Fitting a nanobody to the antitoxin HigA

A tryptophan on a helix, with one methionine just before it and another a turn beyond, marked the largely hydrophobic site studied here. The target was a HigA family addiction module antidote protein from Alcaligenaceae, or possibly one domain of it, and the binder was a nanobody. All structures were computer models, and every effect on binding was predicted from them, not measured.

Target sequence: MWVSHASRQLGVSRVQFSRFINGRAGVTPDLAIRLSKWIPAPTAIMWLQMQADYDLWQAERSGRELQVEPAHGVPA

Starting nanobody: QVQLQESGGGLVQPGGSLRLSCAASGSTSSIFVMGWYRQVPGKERELVATITSAGRTGFADSARGRFTISRGNAKNTVYLQMNNLKPEDTAVYYCWSFNLDSRSSHTWGQGTQVTVSS

Backbone model:
């Protein structure tokens, strides 16, 4: 009931909203802006920061070994 | 409706830690997002930390790296762990929630004082 009402207020599909609230879909810039207009906080930028923190945490947890050579500056 | 009760505030020395608790009661299944604001006298409340129903967390720049926010097993209690406290963290800390009920409304706690002073 409230999922259908909330998704209509946000202007997104029920499927999109349901996936968002259960953690199955991330926050896009479009959704962040919609959320910030729908409720007074968090702000749009904070919604995106929350998503970035989660994505980074997930990537680090994946156990992938990334091969990266550190960049070297020009010697003084 | 939802009611919020804060606890855990107090006096602490710089560099110290405090853990604030916010117990939610009532229609807690309607809570979409919870968080912590703080207010210094003469200034507006500022959002410090937030946690969604899906467990995503966010922080103001002043809190990032020093504070964490978590939810208890029953999901009715939210904790703010504040580490490496500084005098500028002195404020009244308010638990806050946004609820998806018939009117979609805010709920505020009564506030708990945090004082960081030597």
């Amino acid at each position: 009931m409230w999922v259908s009402h909330a998704s209509r207020q946000l202007g997104v599909s029920r499927v999109q909203f349901s996936r968002f609230i259960n953690g199955r879909a991330g926050v896009t810039p479009d959704l962040a802006i919609r959320l910030s207009k729908w409720i007074p906080a968090p702000t749009a930028i904070m919604w995106l920061q929350m998503q970035a923190d989660y994505d980074l945490w997930q990537a680090e947890r994946s156990g992938r070994e990334l091969q990266v050579e550190p960049a070297h500056g020009v010697p003084a | 409706q939802v009611q919020l009760q804060e606890s855990g505030g107090g006096l602490v020395q710089p560099g110290g830690s405090l853990r604030l608790s916010c117990a939610a009661s009532g229609s807690t299944s309607s809570i979409f997002v919870m968080g912590w604001y703080r207010q210094v006298p003469g200034k507006e409340r500022e959002l410090v930390a937030t946690i969604t129903s899906a467990g995503r967390t966010g922080f103001a720049d002043s809190a990032r790296g020093r504070f964490t926010i978590s939810r208890g097993n029953a999901k009715n209690t939210v904790y703010l762990q504040m580490n490496n406290l500084k005098p500028e963290d002195t404020a009244v800390y308010y638990c806050w929630s946004f609820n998806l009920d018939s009117r979609s409304s805010h709920t505020w706690g009564q506030g708990t004082q945090v004082t960081v002073s030597s």

Residues were numbered sequentially along each chain, without antibody conventions. Every change was made in the nanobody, and each mutant was built on and compared with the baseline, the best design up to that point.

Mutant 1. Tryptophan was put in place of His106, a CDR3 residue that rested against the target's Pro40. The change was predicted to be damaging and was dropped. No reliable bound model emerged, so the cause remained unclear.

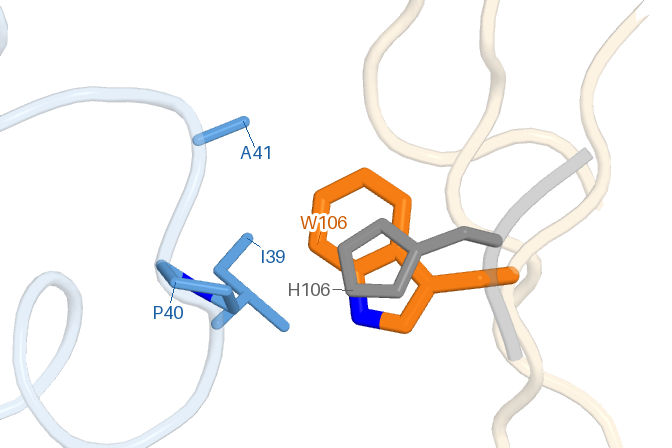
Tryptophan in place of His106 near target Ile39, Pro40 and Ala41, with the old side chain gray, the new one orange and target residues blue. Throughout, dashed lines are the polar contacts of just the one model drawn; only those that persist from model to model count as bonds in the text.

Mutant 2. Methionine stood in place of Phe32 in CDR1, and glutamate in place of Arg56 in CDR2. The phenylalanine had nestled among target Phe20, Ile21, Trp38, Ile39 and Trp47, while the arginine had hydrogen-bonded to the backbone of target Gly23 and leaned on Tyr54. The pair was predicted to be severely damaging. The complex could not be modelled with confidence, and either the lost ring or the reversed charge might have been responsible.

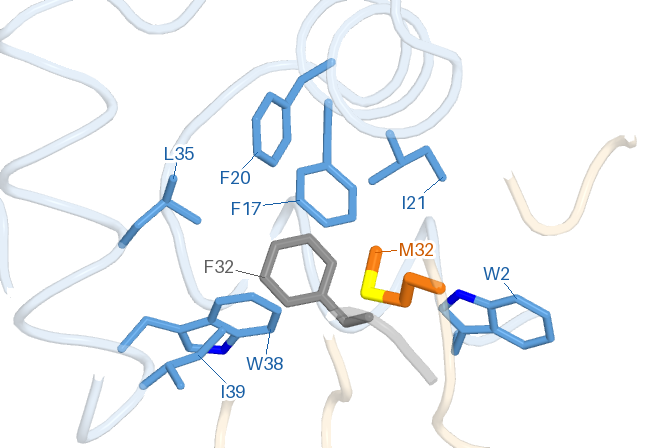
Methionine in place of Phe32, with target Phe20, Ile21, Trp38 and Ile39.

Mutant 3. Leucine in place of Arg56 removed the side chain that had reached target Gly23 and Tyr54. Predicted to be advantageous, this mutant became the baseline. Leucine gave up the hydrogen bond but lay against target Met50, Gln51 and Tyr54, while the nanobody's Phe32 exchanged target Ile39 for Leu35. A compact hydrocarbon probably suited this helical face better than a long, charged chain.

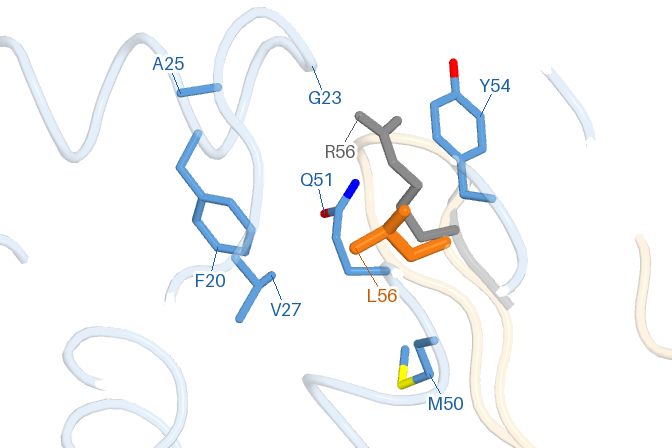
Leucine in place of Arg56, with target Gly23, Met50, Gln51 and Tyr54.

Mutant 4. Glycine was introduced in place of Ala54 in CDR2, and asparagine in place of Arg103 in CDR3. The alanine had grazed target Phe20, Ile21 and Gly23, and the arginine had brushed His5. Both changes together were predicted to be tolerated, without gain, so the baseline stood. Glycine still skimmed target Ile21 and Gly23 and asparagine found no lasting partner, suggesting that little had been at stake.

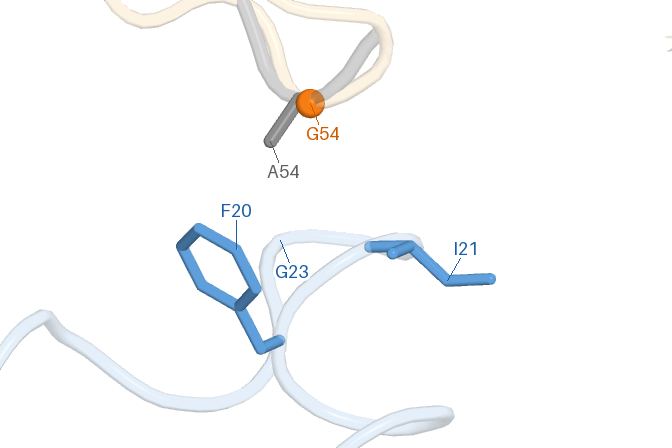
Glycine in place of Ala54, with target Phe20, Ile21 and Gly23.

Mutant 5. Glycine in place of Ala54, which lay lightly against target Phe20, Ile21 and Gly23, was tested alone. It was predicted to be tolerated but was not adopted. Faint contact with target Ile21 and Gly23 persisted, and the methyl group appeared dispensable.

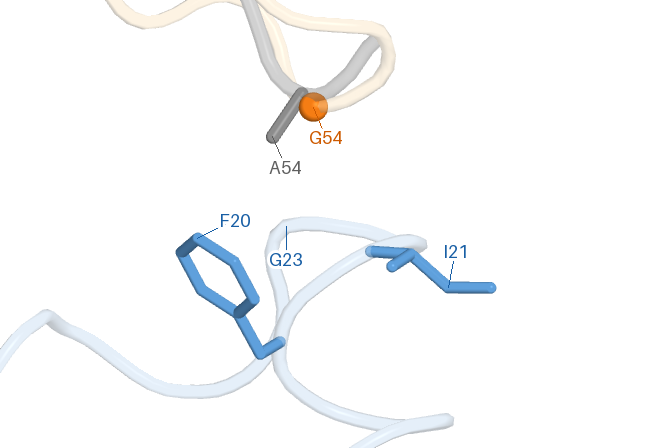
Glycine in place of Ala54, beside target Phe20, Ile21 and Gly23.

Mutant 6. Glycine in place of the same lightly engaged Ala54 was joined by tyrosine in place of Ser102, a CDR3 residue at the fringe of target Trp2 and His5. The prediction was again for a tolerated pair, leaving the baseline as it was. Glycine formed a main-chain hydrogen bond with target Ile21, to no evident benefit, and tyrosine remained as peripheral as serine.

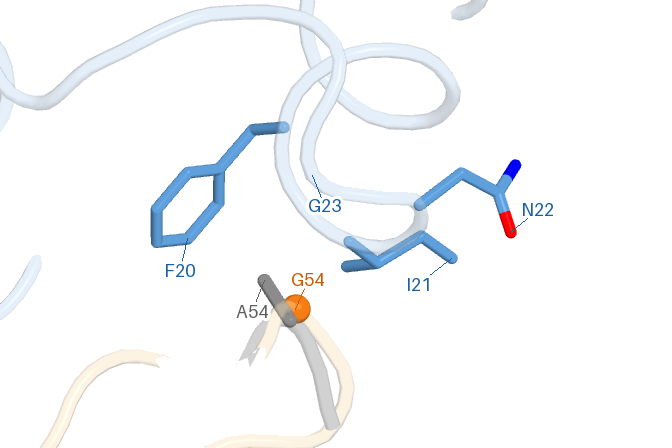
Glycine in place of Ala54, with target Phe20, Ile21, Asn22 and Gly23.

Mutant 7. This mutant had leucine in place of Phe32, serine in place of Thr57, tyrosine in place of Phe59 and leucine in place of Asp101. Phe32 had sat among target Phe20, Ile21, Leu35, Trp38 and Trp47; the others had, respectively, grazed Met50, grazed Met46 and rested on Trp2. The set was predicted to be damaging and was discarded. Leu32 retained only target Trp38, while the other new residues kept their predecessors' partners. Although contacts also shifted elsewhere, an underfilled aromatic pocket was the likeliest explanation.

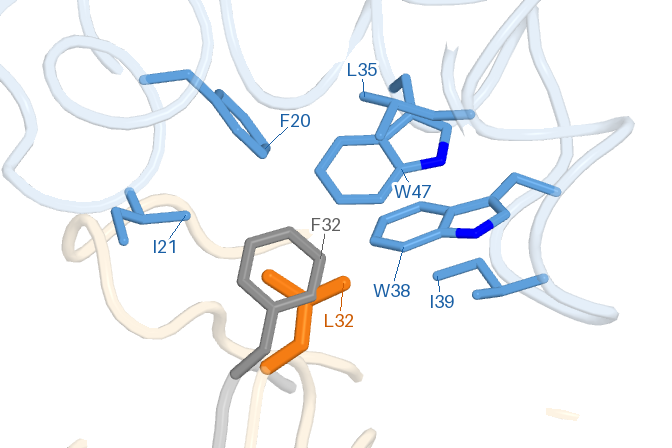
Leucine in place of Phe32, with target Phe20, Ile21, Leu35, Trp38 and Trp47.

Mutant 8. Aspartate went in place of Thr52, a CDR2 residue lying on target Trp47, and tryptophan in place of Arg103, which brushed His5. A damaging effect was predicted, and neither was kept. Aspartate still met target Trp47, the new tryptophan held nothing steadily, and the nanobody's Ser53 lost its hydrogen bond to the backbone of target Ile21. Burying a charge against an aromatic ring may have been costly.

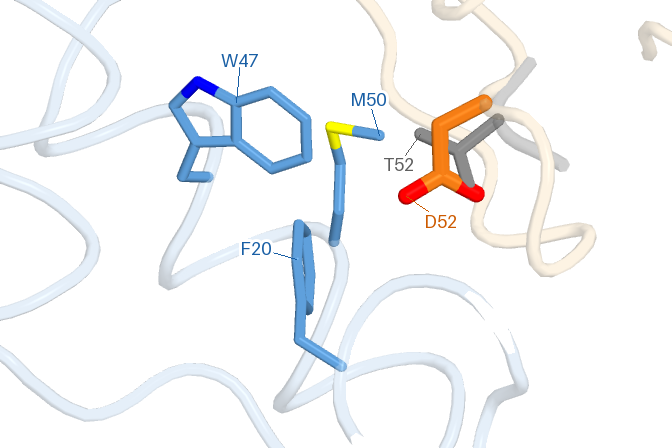
Aspartate in place of Thr52, with target Phe20, Trp47 and Met50.

Mutant 9. The changes were threonine in place of Ser29, leucine in place of Ala54, histidine in place of Leu56 and serine in place of Leu100. Ser29 had no stable partner and Ala54 only slight ones, but Leu56 covered target Met50, Gln51 and Tyr54, and Leu100 of CDR3 met Phe17 and Trp38. The combination was predicted to be highly damaging and was rejected. No dependable complex resulted, plausibly because both interface leucines had become polar.

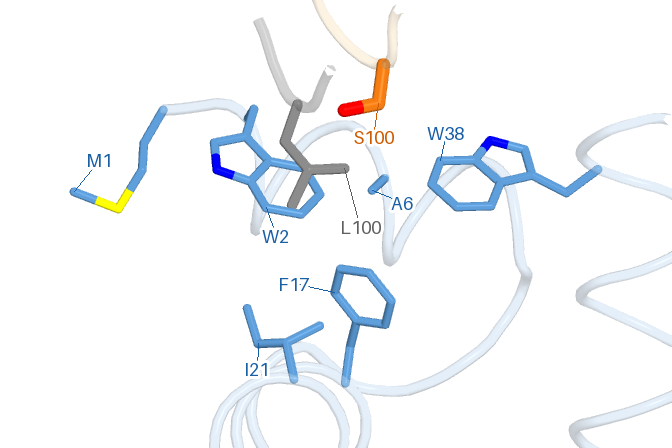
Serine in place of Leu100, with target Phe17, Ile21 and Trp38.

Mutant 10. Asparagine was set in place of Thr50, phenylalanine in place of Leu56, and isoleucine in place of both Phe98 and Leu100. In that order, the old residues had touched target Pro42 and Met50; Met50, Gln51 and Tyr54; Trp38 and Ile39; and Phe17 and Trp38. The changes were dropped after being predicted to be severely damaging. With no trustworthy model, the fault could not be located, though mostly preserving hydrophobicity had evidently not sufficed.

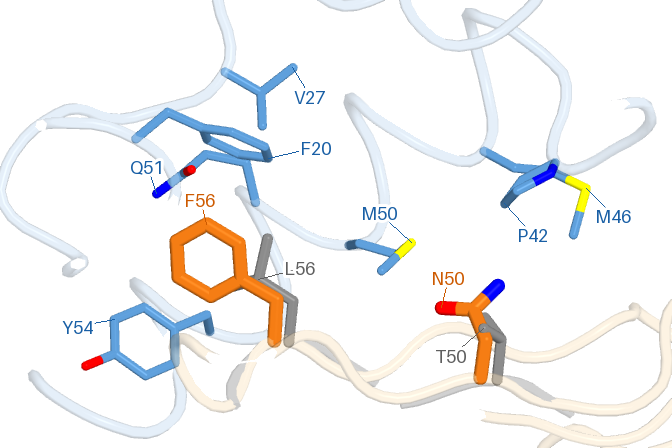
Phenylalanine in place of Leu56 and asparagine in place of Thr50, with target Pro42, Met50, Gln51 and Tyr54.

Mutant 11. This mutant carried leucine in place of Val33 in CDR1, glycine in place of Ala54, isoleucine in place of Thr57 and tryptophan in place of His106. Val33 had skimmed target Ile39 and Trp47, Ala54 the stretch around Ile21, and Thr57 Met50; His106 by now had no steady partner. The set was predicted to be advantageous and formed the new baseline. Leu33 settled on target Trp47 and Trp106 on Pro40, while Gly54 and Ile57 stayed marginal. The nanobody's Leu100 gained target Ile21, and its Phe32 lost Leu35. Fuller hydrophobic packing probably helped, but no single change could be credited. Trp106 had been damaging in mutant 1, so its effect may have depended on context.

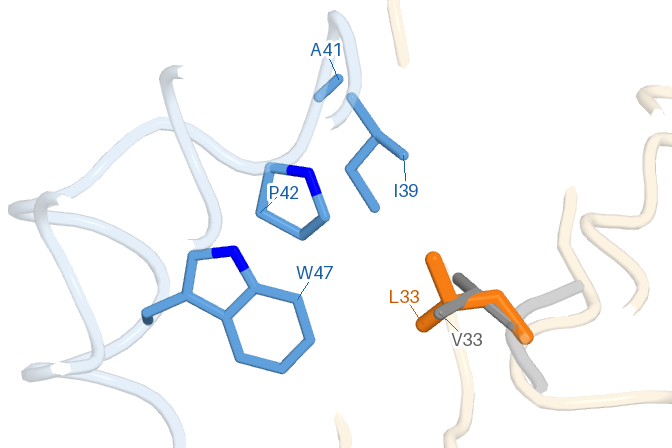
Leucine in place of Val33, with target Ile39, Pro42 and Trp47.

Mutant 12. Phenylalanine in place of Leu56 came with alanine in place of Gly58, methionine in place of Phe98 and glycine in place of Ser104. Leu56 had covered target Met50, Gln51 and Tyr54, and Phe98 Trp38 and Ile39; Gly58 had lain near Met46 and Met50, and Ser104 near His5 and Gln9. The predicted result was severe damage, and the baseline remained. No convincing complex formed. As in mutant 10, positions 56 and 98 had both changed, making them suspects.

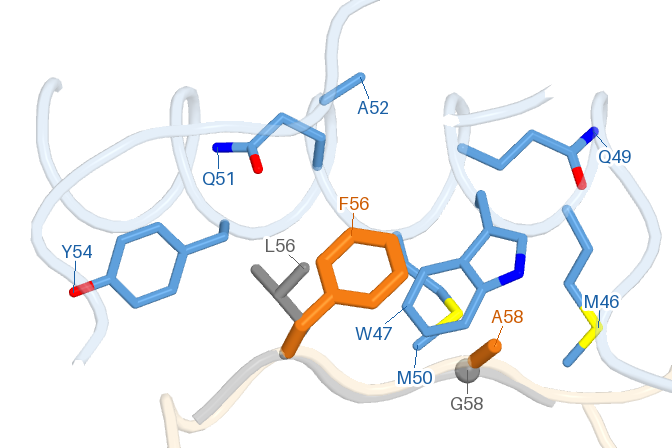
Phenylalanine in place of Leu56 and alanine in place of Gly58, laid onto the baseline's pose near target Met46, Met50, Gln51 and Tyr54.

Mutant 13. Methionine was used in place of Ser29, a CDR1 residue grazing target Met1, and isoleucine in place of Leu100, which contacted Met1, Phe17, Ile21 and Trp38. These were predicted to be tolerated and were not carried forward. Met29 held no steady contact, and Ile100 lay on target Trp2 and Phe17. This corner apparently accepted either branched hydrocarbon.

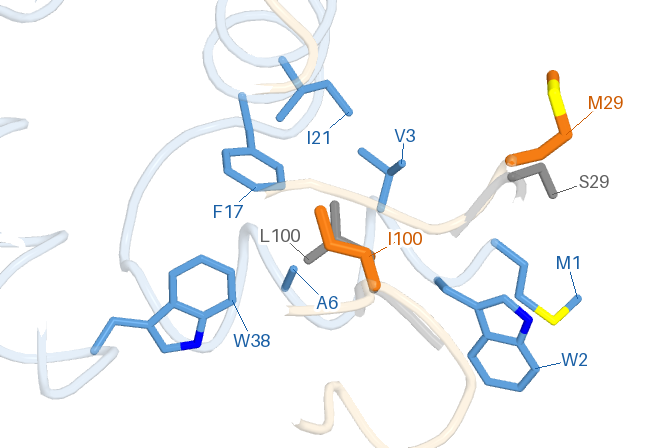
Isoleucine in place of Leu100 and methionine in place of Ser29, with target Met1, Trp2, Phe17 and Trp38.

Mutant 14. Tyrosine stood in place of Phe32, which sat among target Phe20, Ile21, Trp38 and Trp47, and glutamine in place of Leu33, which rested on Trp47. The pair was predicted to be very damaging and was discarded. Tyr32 lost both target tryptophans, Gln33 stayed on Trp47, and the nanobody's Ser53 lost its hydrogen bond. Polar groups probably fitted poorly in this oily centre.

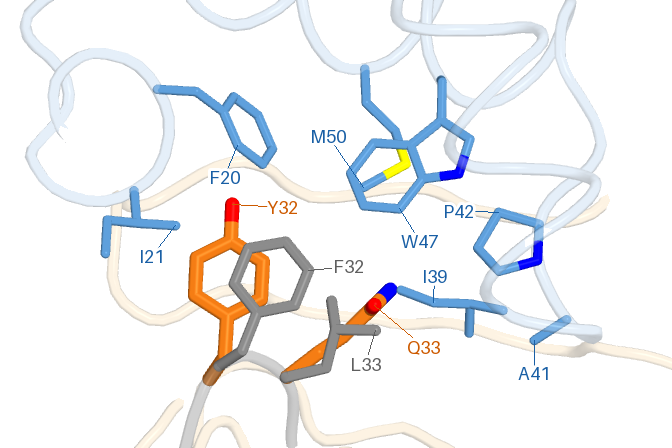
Tyrosine in place of Phe32 and glutamine in place of Leu33, with target Phe20, Ile21 and Trp47.

Mutant 15. The changes were leucine in place of Thr50, valine in place of Ile57, isoleucine in place of Gly58 and glycine in place of Leu100. Thr50 had rested on target Met50, Ile57 had grazed it, Gly58 had skimmed it and Met46, and Leu100 had met Met1, Phe17, Ile21 and Trp38. Predicted to be severely damaging, the set was abandoned. The nanobody shifted: Leu50 met target Pro42, Ile58 pressed on Met46, Trp47 and Met50, and Gly100 merely brushed Trp2. Its Phe32 lost both target tryptophans. Added bulk in CDR2 and a cavity under CDR3 may together have unseated it.

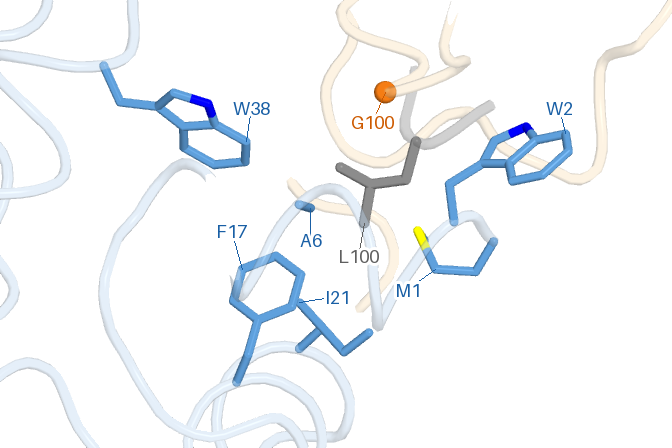
Glycine in place of Leu100, with target Met1, Phe17, Ile21 and Trp38.

Mutant 16. Valine was put in place of Leu56, the partner of target Met50, Gln51 and Tyr54, and tryptophan in place of Ser102, which now rested on Trp2. Heavy damage was predicted, so the baseline stood. No reliable model was obtained; valine may have been too short, or tryptophan too large.

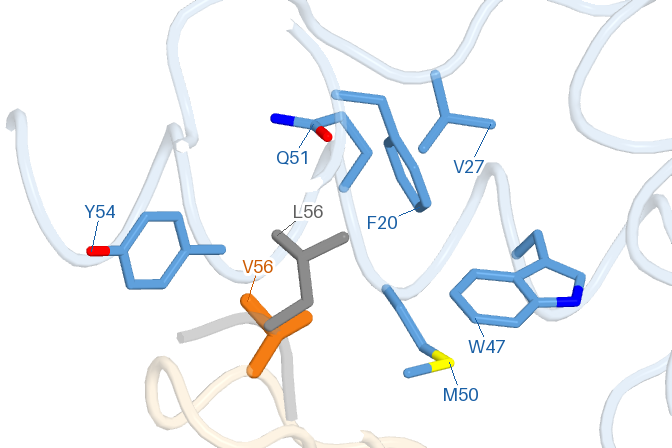
Valine in place of Leu56, with target Met50, Gln51 and Tyr54.

Mutant 17. Leucine went in place of Gly58, close to target Met46 and Met50, and glycine in place of Ser102, against Trp2. This pair was predicted to be strongly damaging and was dropped. Leu58 reached target Pro42, Met46 and Met50, and the backbone of Gly102 hydrogen-bonded to His5. However, the nanobody's Leu33, Leu47 and Thr50 lost target Trp47, Met46 and Met50, respectively. As in mutant 15, a side chain at position 58 seemed to wedge the surfaces apart.

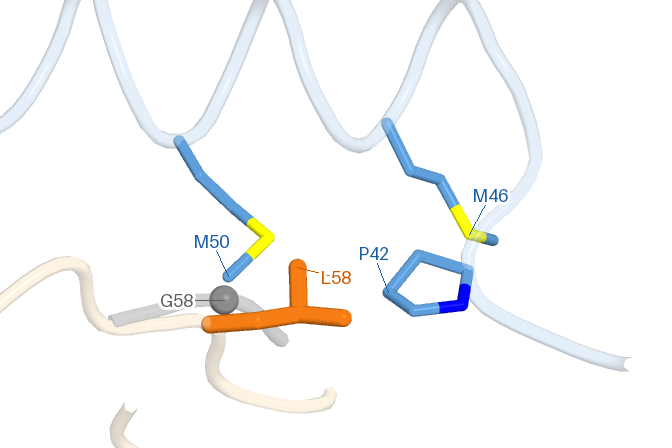
Leucine in place of Gly58, with target Pro42, Met46 and Met50.

Mutant 18. Aspartate was introduced in place of both Gly54 and Leu56, with tryptophan in place of Phe98 and glycine in place of Ser102. The old residues had, in turn, skimmed target Ile21 and Gly23, covered Met50, Gln51 and Tyr54, contacted Trp38 and Ile39, and rested on Trp2. The mutant was predicted to be severely damaging and was set aside. No credible complex emerged, and negative charge against a nonpolar surface was one possible cause.

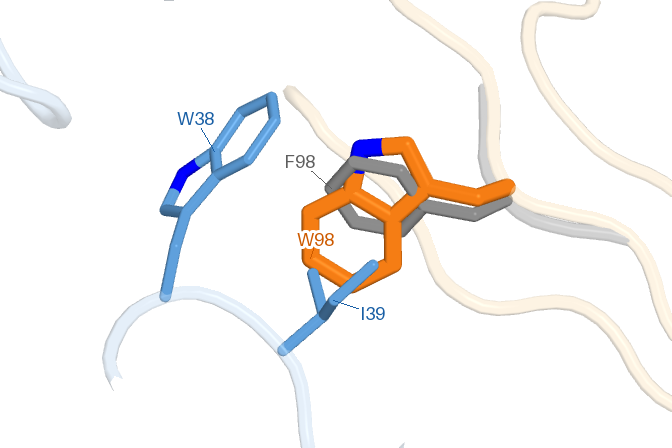
Tryptophan in place of Phe98, laid onto the baseline's pose beside target Trp38 and Ile39.

Mutant 19. Isoleucine was set in place of both Thr28 and Met34, CDR1 residues with no steady hold on the target. The pair was predicted to be advantageous and was adopted. Neither isoleucine engaged the target, so contacts did not explain the gain; an effect on loop shape was conceivable.

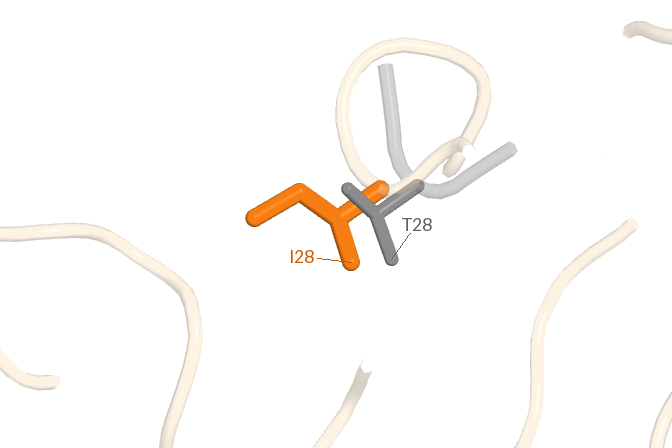
Isoleucine in place of Thr28, with no target residue near enough to be drawn.

Mutant 19 was the best design overall, with a confidently modelled interface and far better predicted binding than the start. It carried Ile28, Leu33, Ile34, Gly54, Leu56, Ile57 and Trp106.

Final nanobody: QVQLQESGGGLVQPGGSLRLSCAASGSISSIFLIGWYRQVPGKERELVATITSGGLIGFADSARGRFTISRGNAKNTVYLQMNNLKPEDTAVYYCWSFNLDSRSSWTWGQGTQVTVSS

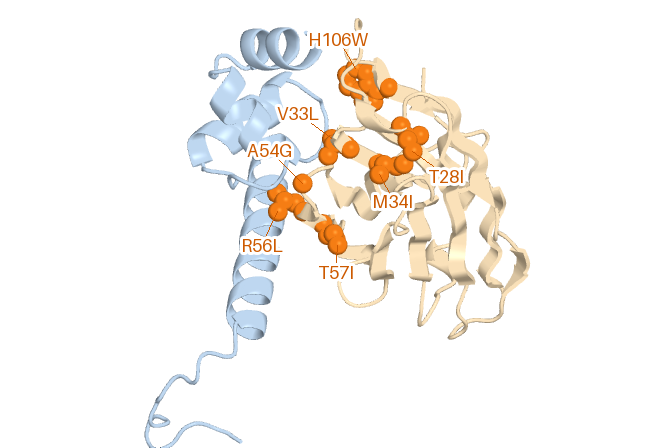
The whole final complex, with the target pale blue, the nanobody pale orange and side chains differing from the start as orange spheres.

The predictions favored a closely fitted hydrophobic face. At its centre, the nanobody's Phe32 sat among target Phe20, Ile21, Trp38 and Trp47, with Leu33 and Thr52 also on Trp47. Leucine at position 56, against target Met50, Gln51 and Tyr54, was the only advantageous change tested alone. In CDR3, the models favored Phe98 on target Trp38 and Ile39 and leucine or isoleucine at position 100 on Phe17, and the best design laid Trp106 over Ile39 and Pro40. The nanobody's Leu47 and Thr50 covered target Pro42, Met46 and Met50. Polar anchors completed the fit: hydrogen bonds from Ser53 and Gly54 to the backbone of target Ile21, and a salt bridge from framework Arg64 to target Asp53.

Although the evidence came from combined changes, the predictions argued against replacing Phe32, Leu56 or Phe98, adding bulk at Gly58, shrinking Leu100, or bringing charged or more polar groups against target Trp47.